The starting design is a helical minibinder of 94 residues. It sits against the strands and adjoining loops of its target, a putative AsnC-family transcriptional regulator from Candidatus Nitrososphaera gargensis.

Target sequence: MVFVEREKISMTQALIFVNCDTNNQETIRDHVSQIKGVLEVHMTTGIYDLILKAETESEEKLREDVIRQIRKIGGIRSTTTMIVFKPDAAVPAAGDALVV

Starting binder: SSEEELKRLKREALLQFFQMLVGGYLFGFASPESLKQVLVNLLKNNPLPPEVAKFLEEKFEEIVKAAKEFFEKLKKGEIKEEDFEAFAEEKFFN

Backbone model:
């Protein structure tokens, strides 16, 4: 018997824009890449230092398992979270972009 | 001066919005709905002077078009990420 779970349909995807201390960017990149739920990490230049793609089971899990873990890392100055849904999902709910 | 401070605030807000849009394109979240949500998010969570918010709202389509152009050039290797400030300055503040 194969059980098909519905977690994929209810998954939360987000972009997380991170400012951090300039001396620690590579170390922080390596730390955030190890956080469960972080799928991709892009080091960048400009207003933000890192852009992360994250996927979790819910917005609550995003906050507790990803954002909270990022904020524990020394040298994090701010995070800005934008929750996104796939183009074929229902109309994005209010709060599709989440700022912390 | 007050005029210089307003120009600085507009530039900073536009660059923030621009980089968030490029991030959306980079990770495949560039539907019209998603791009509008980038602006909604920025305004909701960064209290800006009304004049700056109005600037971004009035220029929304132009900024999105510029971000798409910049992203396409990045993919082709014709421009570097560090050039986004000069690119935006030429489009909006020159």
């Amino acid at each position: 018997m194969v059980f098909v779970e519905r977690e994929k349909i209810s998954m939360t995807q987000a972009l997380i824009f991170v400012n951090c201390d300039t001396n620690n960017q590579e170390t922080i990149r390596d730390h955030v890449s190890q956080i469960k739920g972080v799928l991709e990490v892009h080091m960048t230049t400009g207003i933000y230092d890192l852009i992360l793609k994250a996927e979790t089971e819910s917005e609550e899990k995003l906050r507790e398992d990803v954002i909270r873990q990022i904020r524990k890392i020394g040298g994090i100055r701010s995070t800005t979270t934008m929750i996104v849904f796939k183009p074929d999902a229902a109309v994005p709910a209010a709060g599709d972009a989440l700022v912390v | 001066s007050s005029e210089e401070e307003l120009k600085r605030l507009k530039r900073e807000a536009l660059l923030q919005f621009f980089q968030m849009l490029v991030g959306g394109y980079l990770f495949g979240f560039a539907s019209p709905e998603s791009l509008k949500q980038v602006l909604v998010n920025l305004l909701k969570n960064n209290p800006l002077p009304p004049e700056v918010a109005k600037f971004l709202e009035e220029k929304f389509e132009e900024i999105v078009k510029a971000a798409k152009e910049f992203f396409e050039k990045l993919k082709k290797g014709e421009i570097k990420e560090e050039d986004f400030e000069a690119f935006a300055e030429e489009k909006f503040f020159n």

Binder helix 1 makes most of the contacts. Its Q19 hydrogen-bonds to the target loop spanning T44 to Y48, its M20 rests on target F17 and Y48, and its F27 covers the strands around target L15 and I51. The following loop and helices 2 and 4 complete the interface.

All structures and binding changes here are computed, with nothing measured in a lab. Each trial makes substitutions in the baseline, the best binder so far, and is compared with it.

Is the binder with Q19W and E33I weaker or stronger? Weaker, by prediction. The variant has no reliable placement on the target. Tryptophan probably cannot reproduce the hydrogen bonds from binder Q19 to target T44 and the loop backbone. Binder E33, in helix 2, has no lasting contact to lose, though its substitution may also matter.

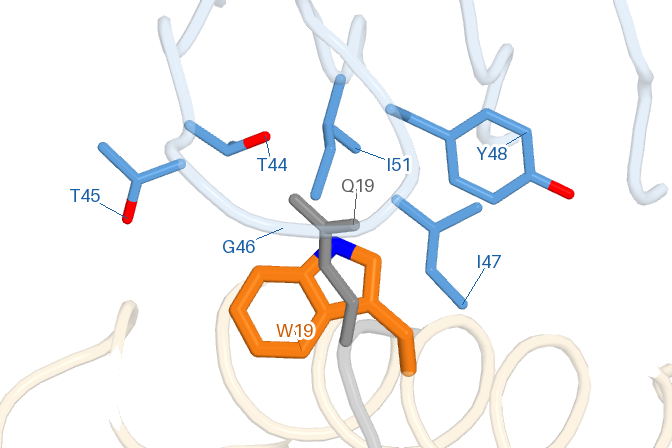
Q19W beside the target loop T44 to Y48, with the old side chain gray, the new one orange and target residues blue. Throughout, dashed lines are the polar contacts of just the one model drawn; the discussion ignores those that don't recur across predictions.

Do L15N, M20Y and N45P strengthen the binder's hold? No, predicted binding gets much weaker, and the pose is uncertain. In the baseline, binder L15 grazes target I47, binder M20 lies on target F17 and Y48, and binder N45 has no stable partner. A rigid tyrosine may fit poorly, and proline may disrupt helix 2.

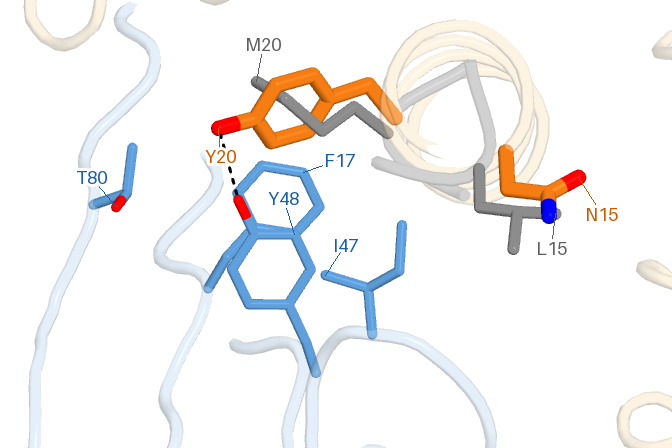
M20Y and L15N with target F17, I47, Y48 and T80.

Does the G24A and L42Y variant lose affinity? No, it gains a great deal of predicted affinity and becomes the baseline. Local contacts do not explain this: binder position 24 still only brushes target L15, and binder position 42 has no steady partner. Alanine may stabilize helix 1 better than glycine. Elsewhere, binder M20 gains target T81 and I83, while binder Q19 loses its bond to target T44.

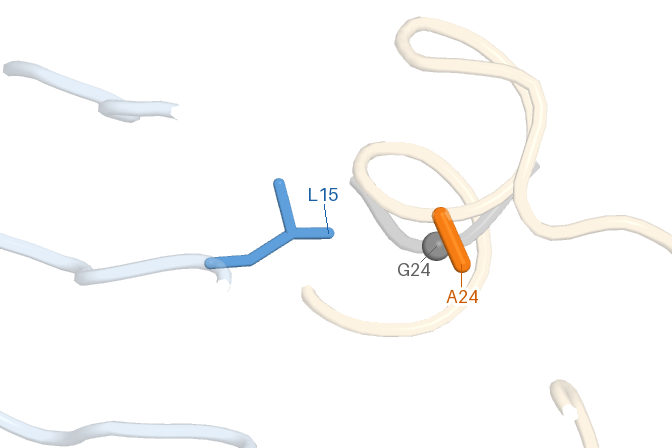
G24A next to target L15.

Weaker or stronger with L26R and E81D? Much weaker, in the model. Arginine in helix 1 leans on target H42 more than leucine does. In helix 4, the shorter aspartate gives up glutamate's hydrogen bonds to target H42 and T44. The arginine may disturb that shared site, but neither substitution is tested alone.

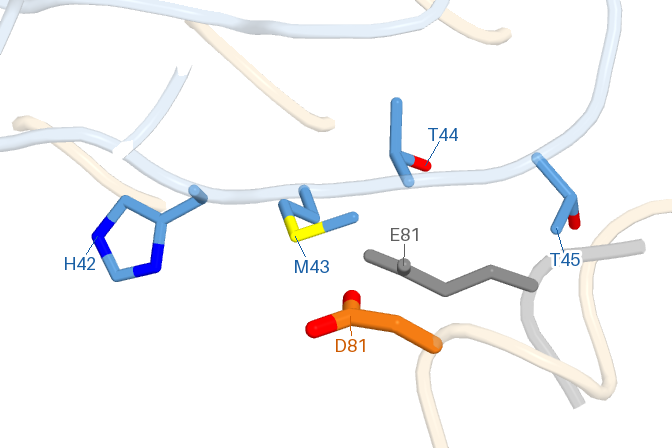
E81D near target H42, M43, T44 and T45.

Do N41V and E81R tighten the hold? No, computed binding falls sharply, with no dependable pose. Valine's side chain cannot make the hydrogen bond from binder N41, in helix 2, to the backbone of target V84. Arginine reverses the charge facing target H42 and T44. Either change could be responsible.

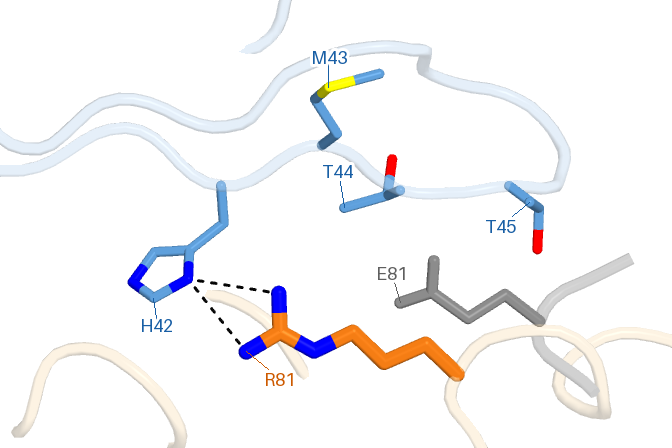
E81R alongside target residues H42 to T45.

Does combining F29M, N41Q and E81D cost affinity? No, predicted affinity rises greatly, and all three enter the baseline. Methionine in the binder loop keeps phenylalanine's contacts with target Q13, L15, K53 and F85. Glutamine retains the backbone bond to target V84 and adds packing there, while binder Q19 regains target T44. Aspartate this time bonds to target H42 and T44, so its earlier loss of contact seems to depend on context.

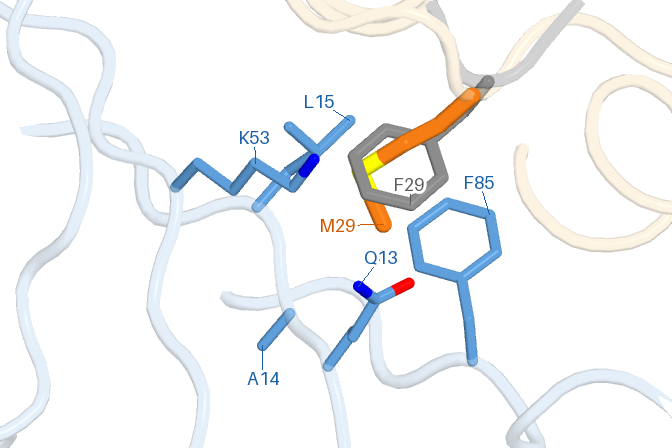
F29M among target Q13, A14, L15, K53 and F85.

Is the binder weaker or stronger with L26Y and F27Q? It is predicted to be far weaker. Tyrosine adds a hydrogen bond to target H42, and glutamine adds one to the backbone of target I51. However, binder F27's broad coverage of the strands shrinks to target L15 and K53. The new polar bonds probably cannot repay that lost packing.

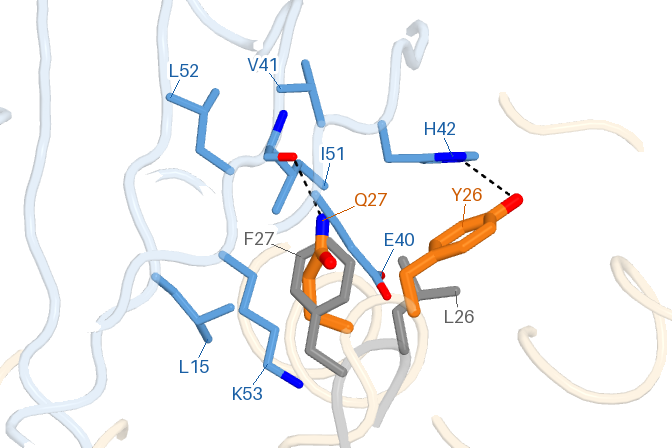
F27Q and L26Y with target L15, E40, H42, I51 and K53.

Do Q41N, F60Y and E89A strengthen binding? No, modelled binding gets weaker. Asparagine still bonds to the backbone of target V84 but no longer packs against that residue, suggesting that glutamine's extra length helps. Binder positions 60 and 89, in helices 3 and 4, make no lasting target contact before or after.

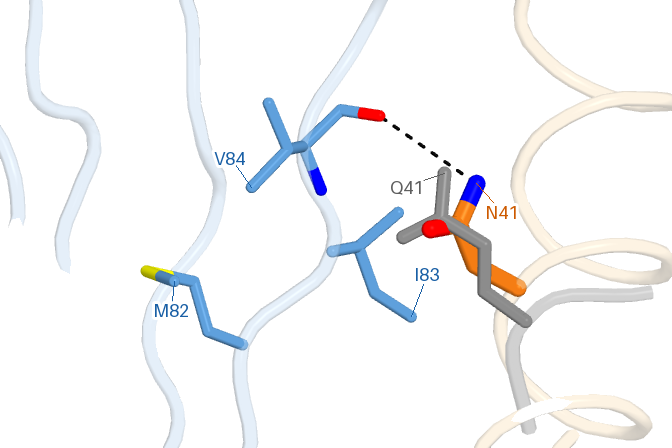
Q41N beside target M82, I83 and V84.

Does the F27N, S34A and D81K variant lose affinity? Yes, predicted affinity drops steeply, and no trustworthy pose emerges. Small, polar asparagine is unlikely to cover the surface under binder F27. Lysine replaces the acid bonded to target H42 and T44, and alanine replaces a helix 2 serine touching target F85. Their separate costs are unknown.

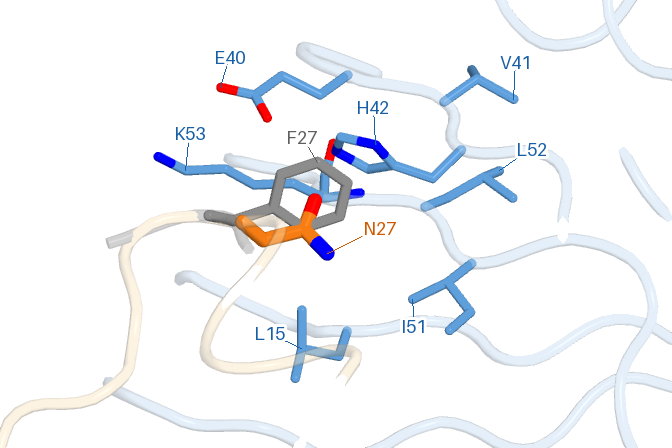
F27N over target L15, E40 to H42 and I51 to K53.

Weaker or stronger with M20R, S34H and F84Y? Far weaker by prediction, again without a settled pose. Arginine brings charge to where binder M20 meets target F17, Y48, T81 and I83, a largely nonpolar patch likely to resist it. The other substitutions enlarge side chains facing target F85 and the target loop at G46 and I47.

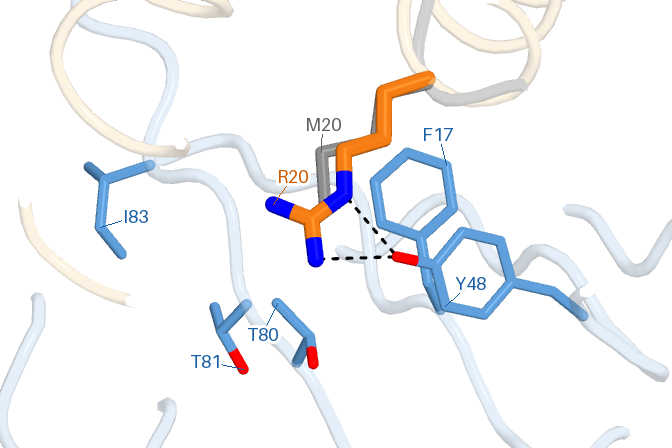
M20R with target F17, Y48, T80, T81 and I83.

Do A24V, L26M and M29L improve the hold? No, it is expected to weaken. Valine presses more closely on target L15, and the new methionine keeps leucine's contact with target H42. In the binder loop, leucine trades target K53 and F85 for V84, while binder F27 loses its backbone bond to target K53. Shape may matter here even among nonpolar residues.

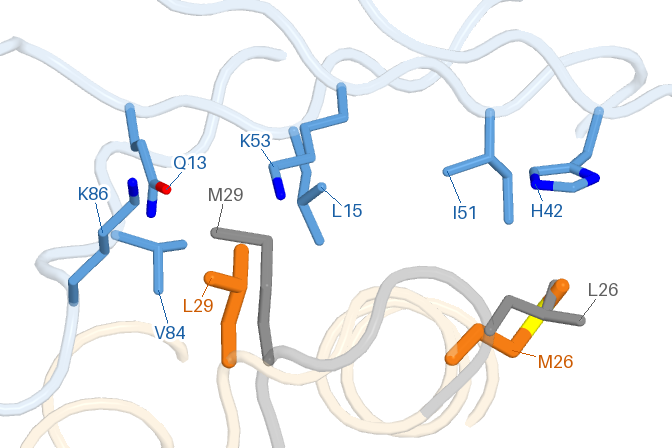
M29L and L26M near target Q13, L15, H42, K53 and V84.

Is affinity lost with A24I, Y42A and F84H? Yes, much of it is lost in the model. The binder shifts, with isoleucine lying against target L15 and M82. Alanine drops tyrosine's light touch on target I83, and histidine bonds to the backbone of target T45 instead of covering target G46 and I47. Extra bulk at binder position 24 may push the helix aside.

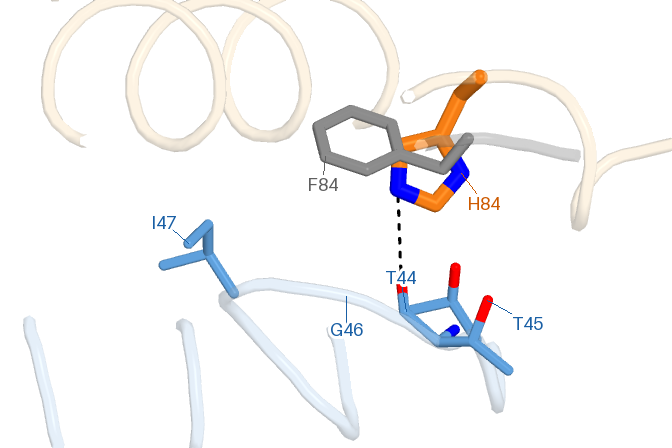
F84H beside the target loop T44 to I47.

Is the binder with V38I, N45Q and F71Y weaker or stronger? Stronger, by prediction, and it becomes the baseline. In helix 2, isoleucine contacts target M82 and V84 where valine met I83 and F85. Glutamine bonds to the backbone of target T81, whereas asparagine only skims target M82. The longer side chains plausibly suit this strand, though binder Y71 in helix 3 could help without steady target contact.

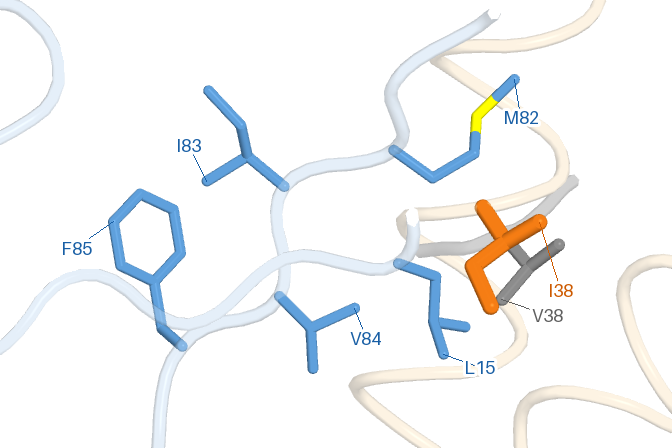
V38I with target L15 and M82 to F85.

Do Q19V, M20W and Q37V strengthen binding? No, predicted binding is much weaker. Tryptophan keeps methionine's partners, reaches target T80 and hydrogen-bonds to target Y48. Both valines, however, remove hydrogen bonds: those of binder Q19 to the target loop, and that of binder Q37, in helix 2, to the backbone of target F85.

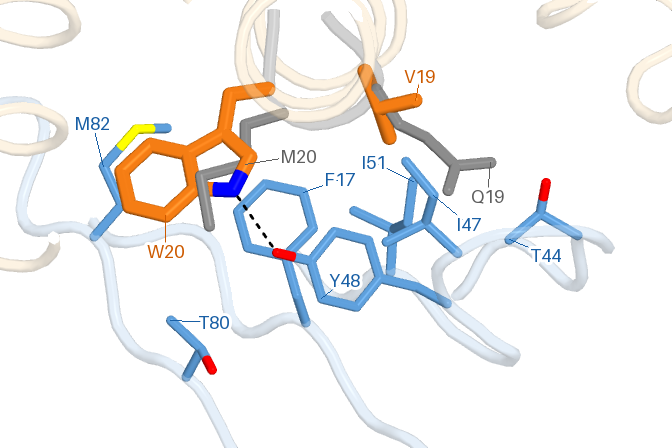
M20W and Q19V near target F17, T44, I47, Y48 and M82.

Does the A24D and L26Q variant lose affinity? Yes, the computed loss is large. Aspartate puts a charge against nonpolar target L15, which is probably costly. Glutamine lets go of target H42, and binder D81 also loses its hydrogen bond to that histidine.

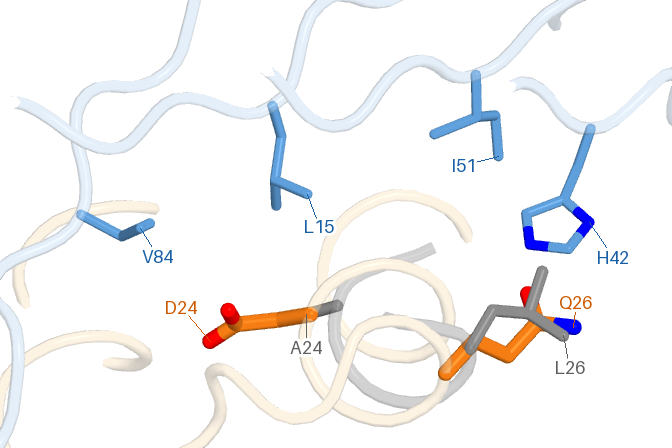
A24D and L26Q with target L15, H42, I51 and V84.

Weaker or stronger with L15V, M20W and D81S? Much weaker, the model predicts. Valine preserves contact with target I47, and tryptophan again adds target T80 and a bond to target Y48. Serine, short and uncharged, loses aspartate's bonds to target H42 and T44, a plausible part of the decline.

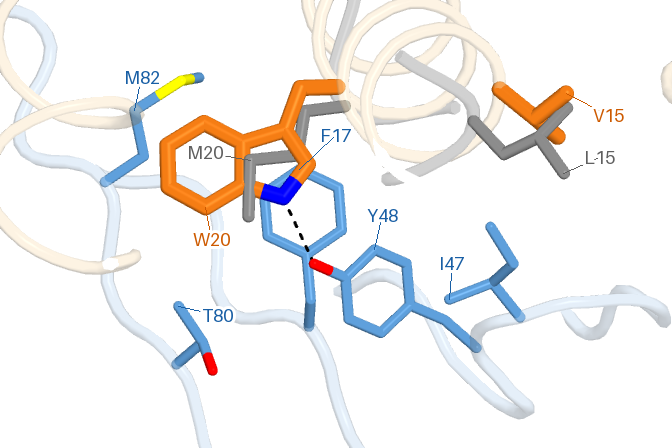
M20W and L15V beside target F17, I47, Y48, T80 and M82.

Do F27L and D81S firm up the hold? No, predicted binding weakens. Leucine keeps target L15, E40, H42 and K53 but misses V41, I51 and L52, and serine again lacks aspartate's bonds. The decline is milder than in the trials with glutamine or asparagine at binder position 27, consistent with a preference for nonpolar bulk, although the accompanying substitutions differ.

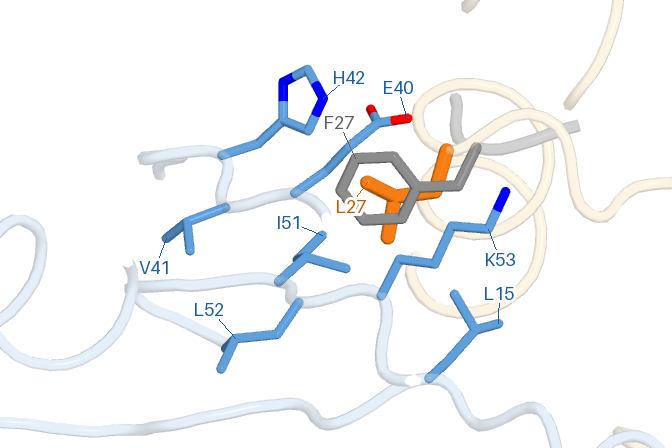
F27L against target L15, E40 to H42 and I51 to K53.

Do L15N, A24I and L26F cost affinity? Yes, modelled affinity falls a long way. Asparagine loosens contact with target I47, isoleucine reaches target L15 and V84, and phenylalanine stays on target H42. Binder F27 loses target V41 and L52, suggesting that bulkier neighbours disturb its seating.

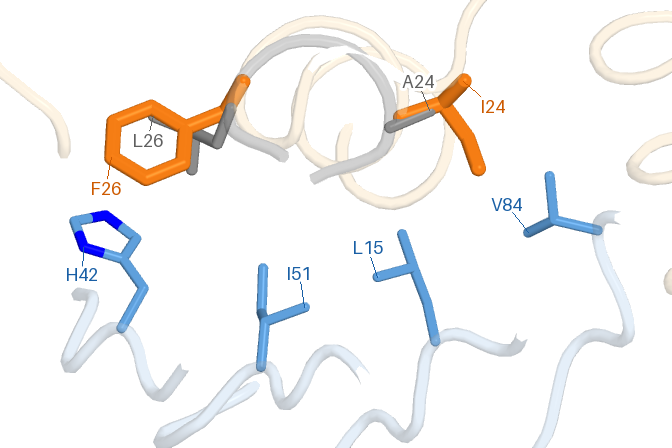
L26F and A24I near target L15, H42, I51 and V84.

Is the binder with M20W, S34N and E85D weaker or stronger? Far weaker, by prediction. Tryptophan makes the same added contacts, asparagine gains a bond to the backbone of target F85, and aspartate in helix 4 brushes target G46 as glutamate does. Yet binder F27 loses target V41, L52 and its backbone bond to K53. Every M20W variant loosens binder F27, so the large ring may unsettle helix 1, though it is never tested alone.

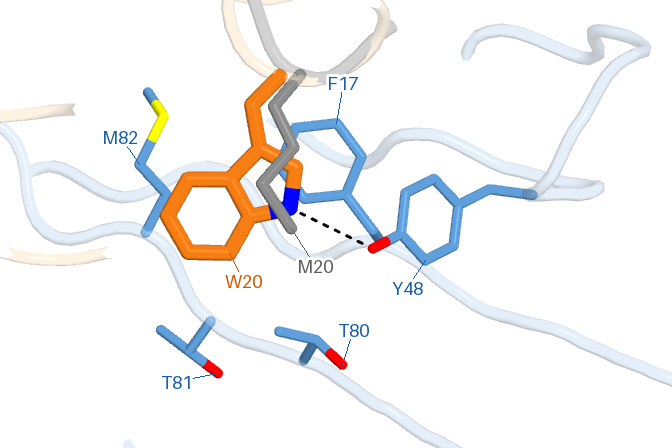
M20W with target F17, Y48 and T80 to M82.

The best design overall carries G24A, F29M, V38I, N41Q, L42Y, N45Q, F71Y and E81D. Its interface is modelled with confidence, and it is predicted to bind far better than the starting design.

Final binder: SSEEELKRLKREALLQFFQMLVGAYLFGMASPESLKQILVQYLKQNPLPPEVAKFLEEKFEEIVKAAKEFYEKLKKGEIKDEDFEAFAEEKFFN

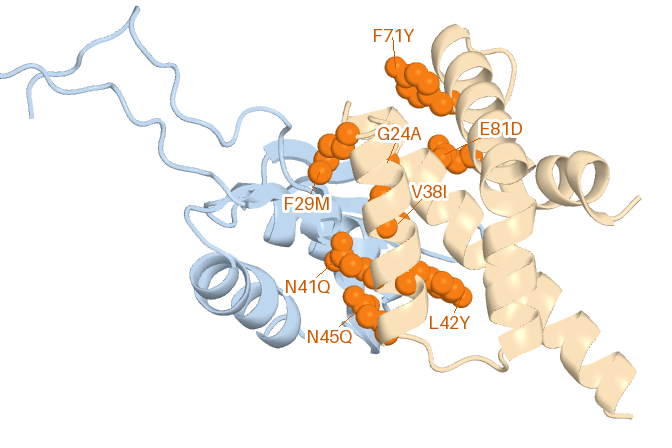
The final complex, with the target pale blue, the binder pale orange and side chains that differ from the start as orange spheres.

Because the substitutions come in groups, the preferences at individual positions are inferences. The predictions favor a nonpolar face across the target's strands: phenylalanine at binder position 27 over target L15, H42, I51 and K53, flexible methionines at binder positions 20 and 29, and leucine at 26. Small alanine suits binder position 24, opposite target L15.

Around that face, they favor polar side chains that reach the target's backbone. Binder Q19 holds the target loop from T44 to Y48, while binder Q37, Q41 and Q45 run along target T81 to F85, with binder I38 packing among them. An acid at binder position 81 serves target H42 and T44, and binder L15 and F84 cover target I47.

The predictions disfavor charge or extra bulk at binder positions 20 and 24, smaller or polar residues at 27, nonpolar replacements for the bonding glutamines, and serine or a positive charge at 81. They also caution against adding a local contact at the expense of binder F27's packing or binder Q19's hydrogen bonds.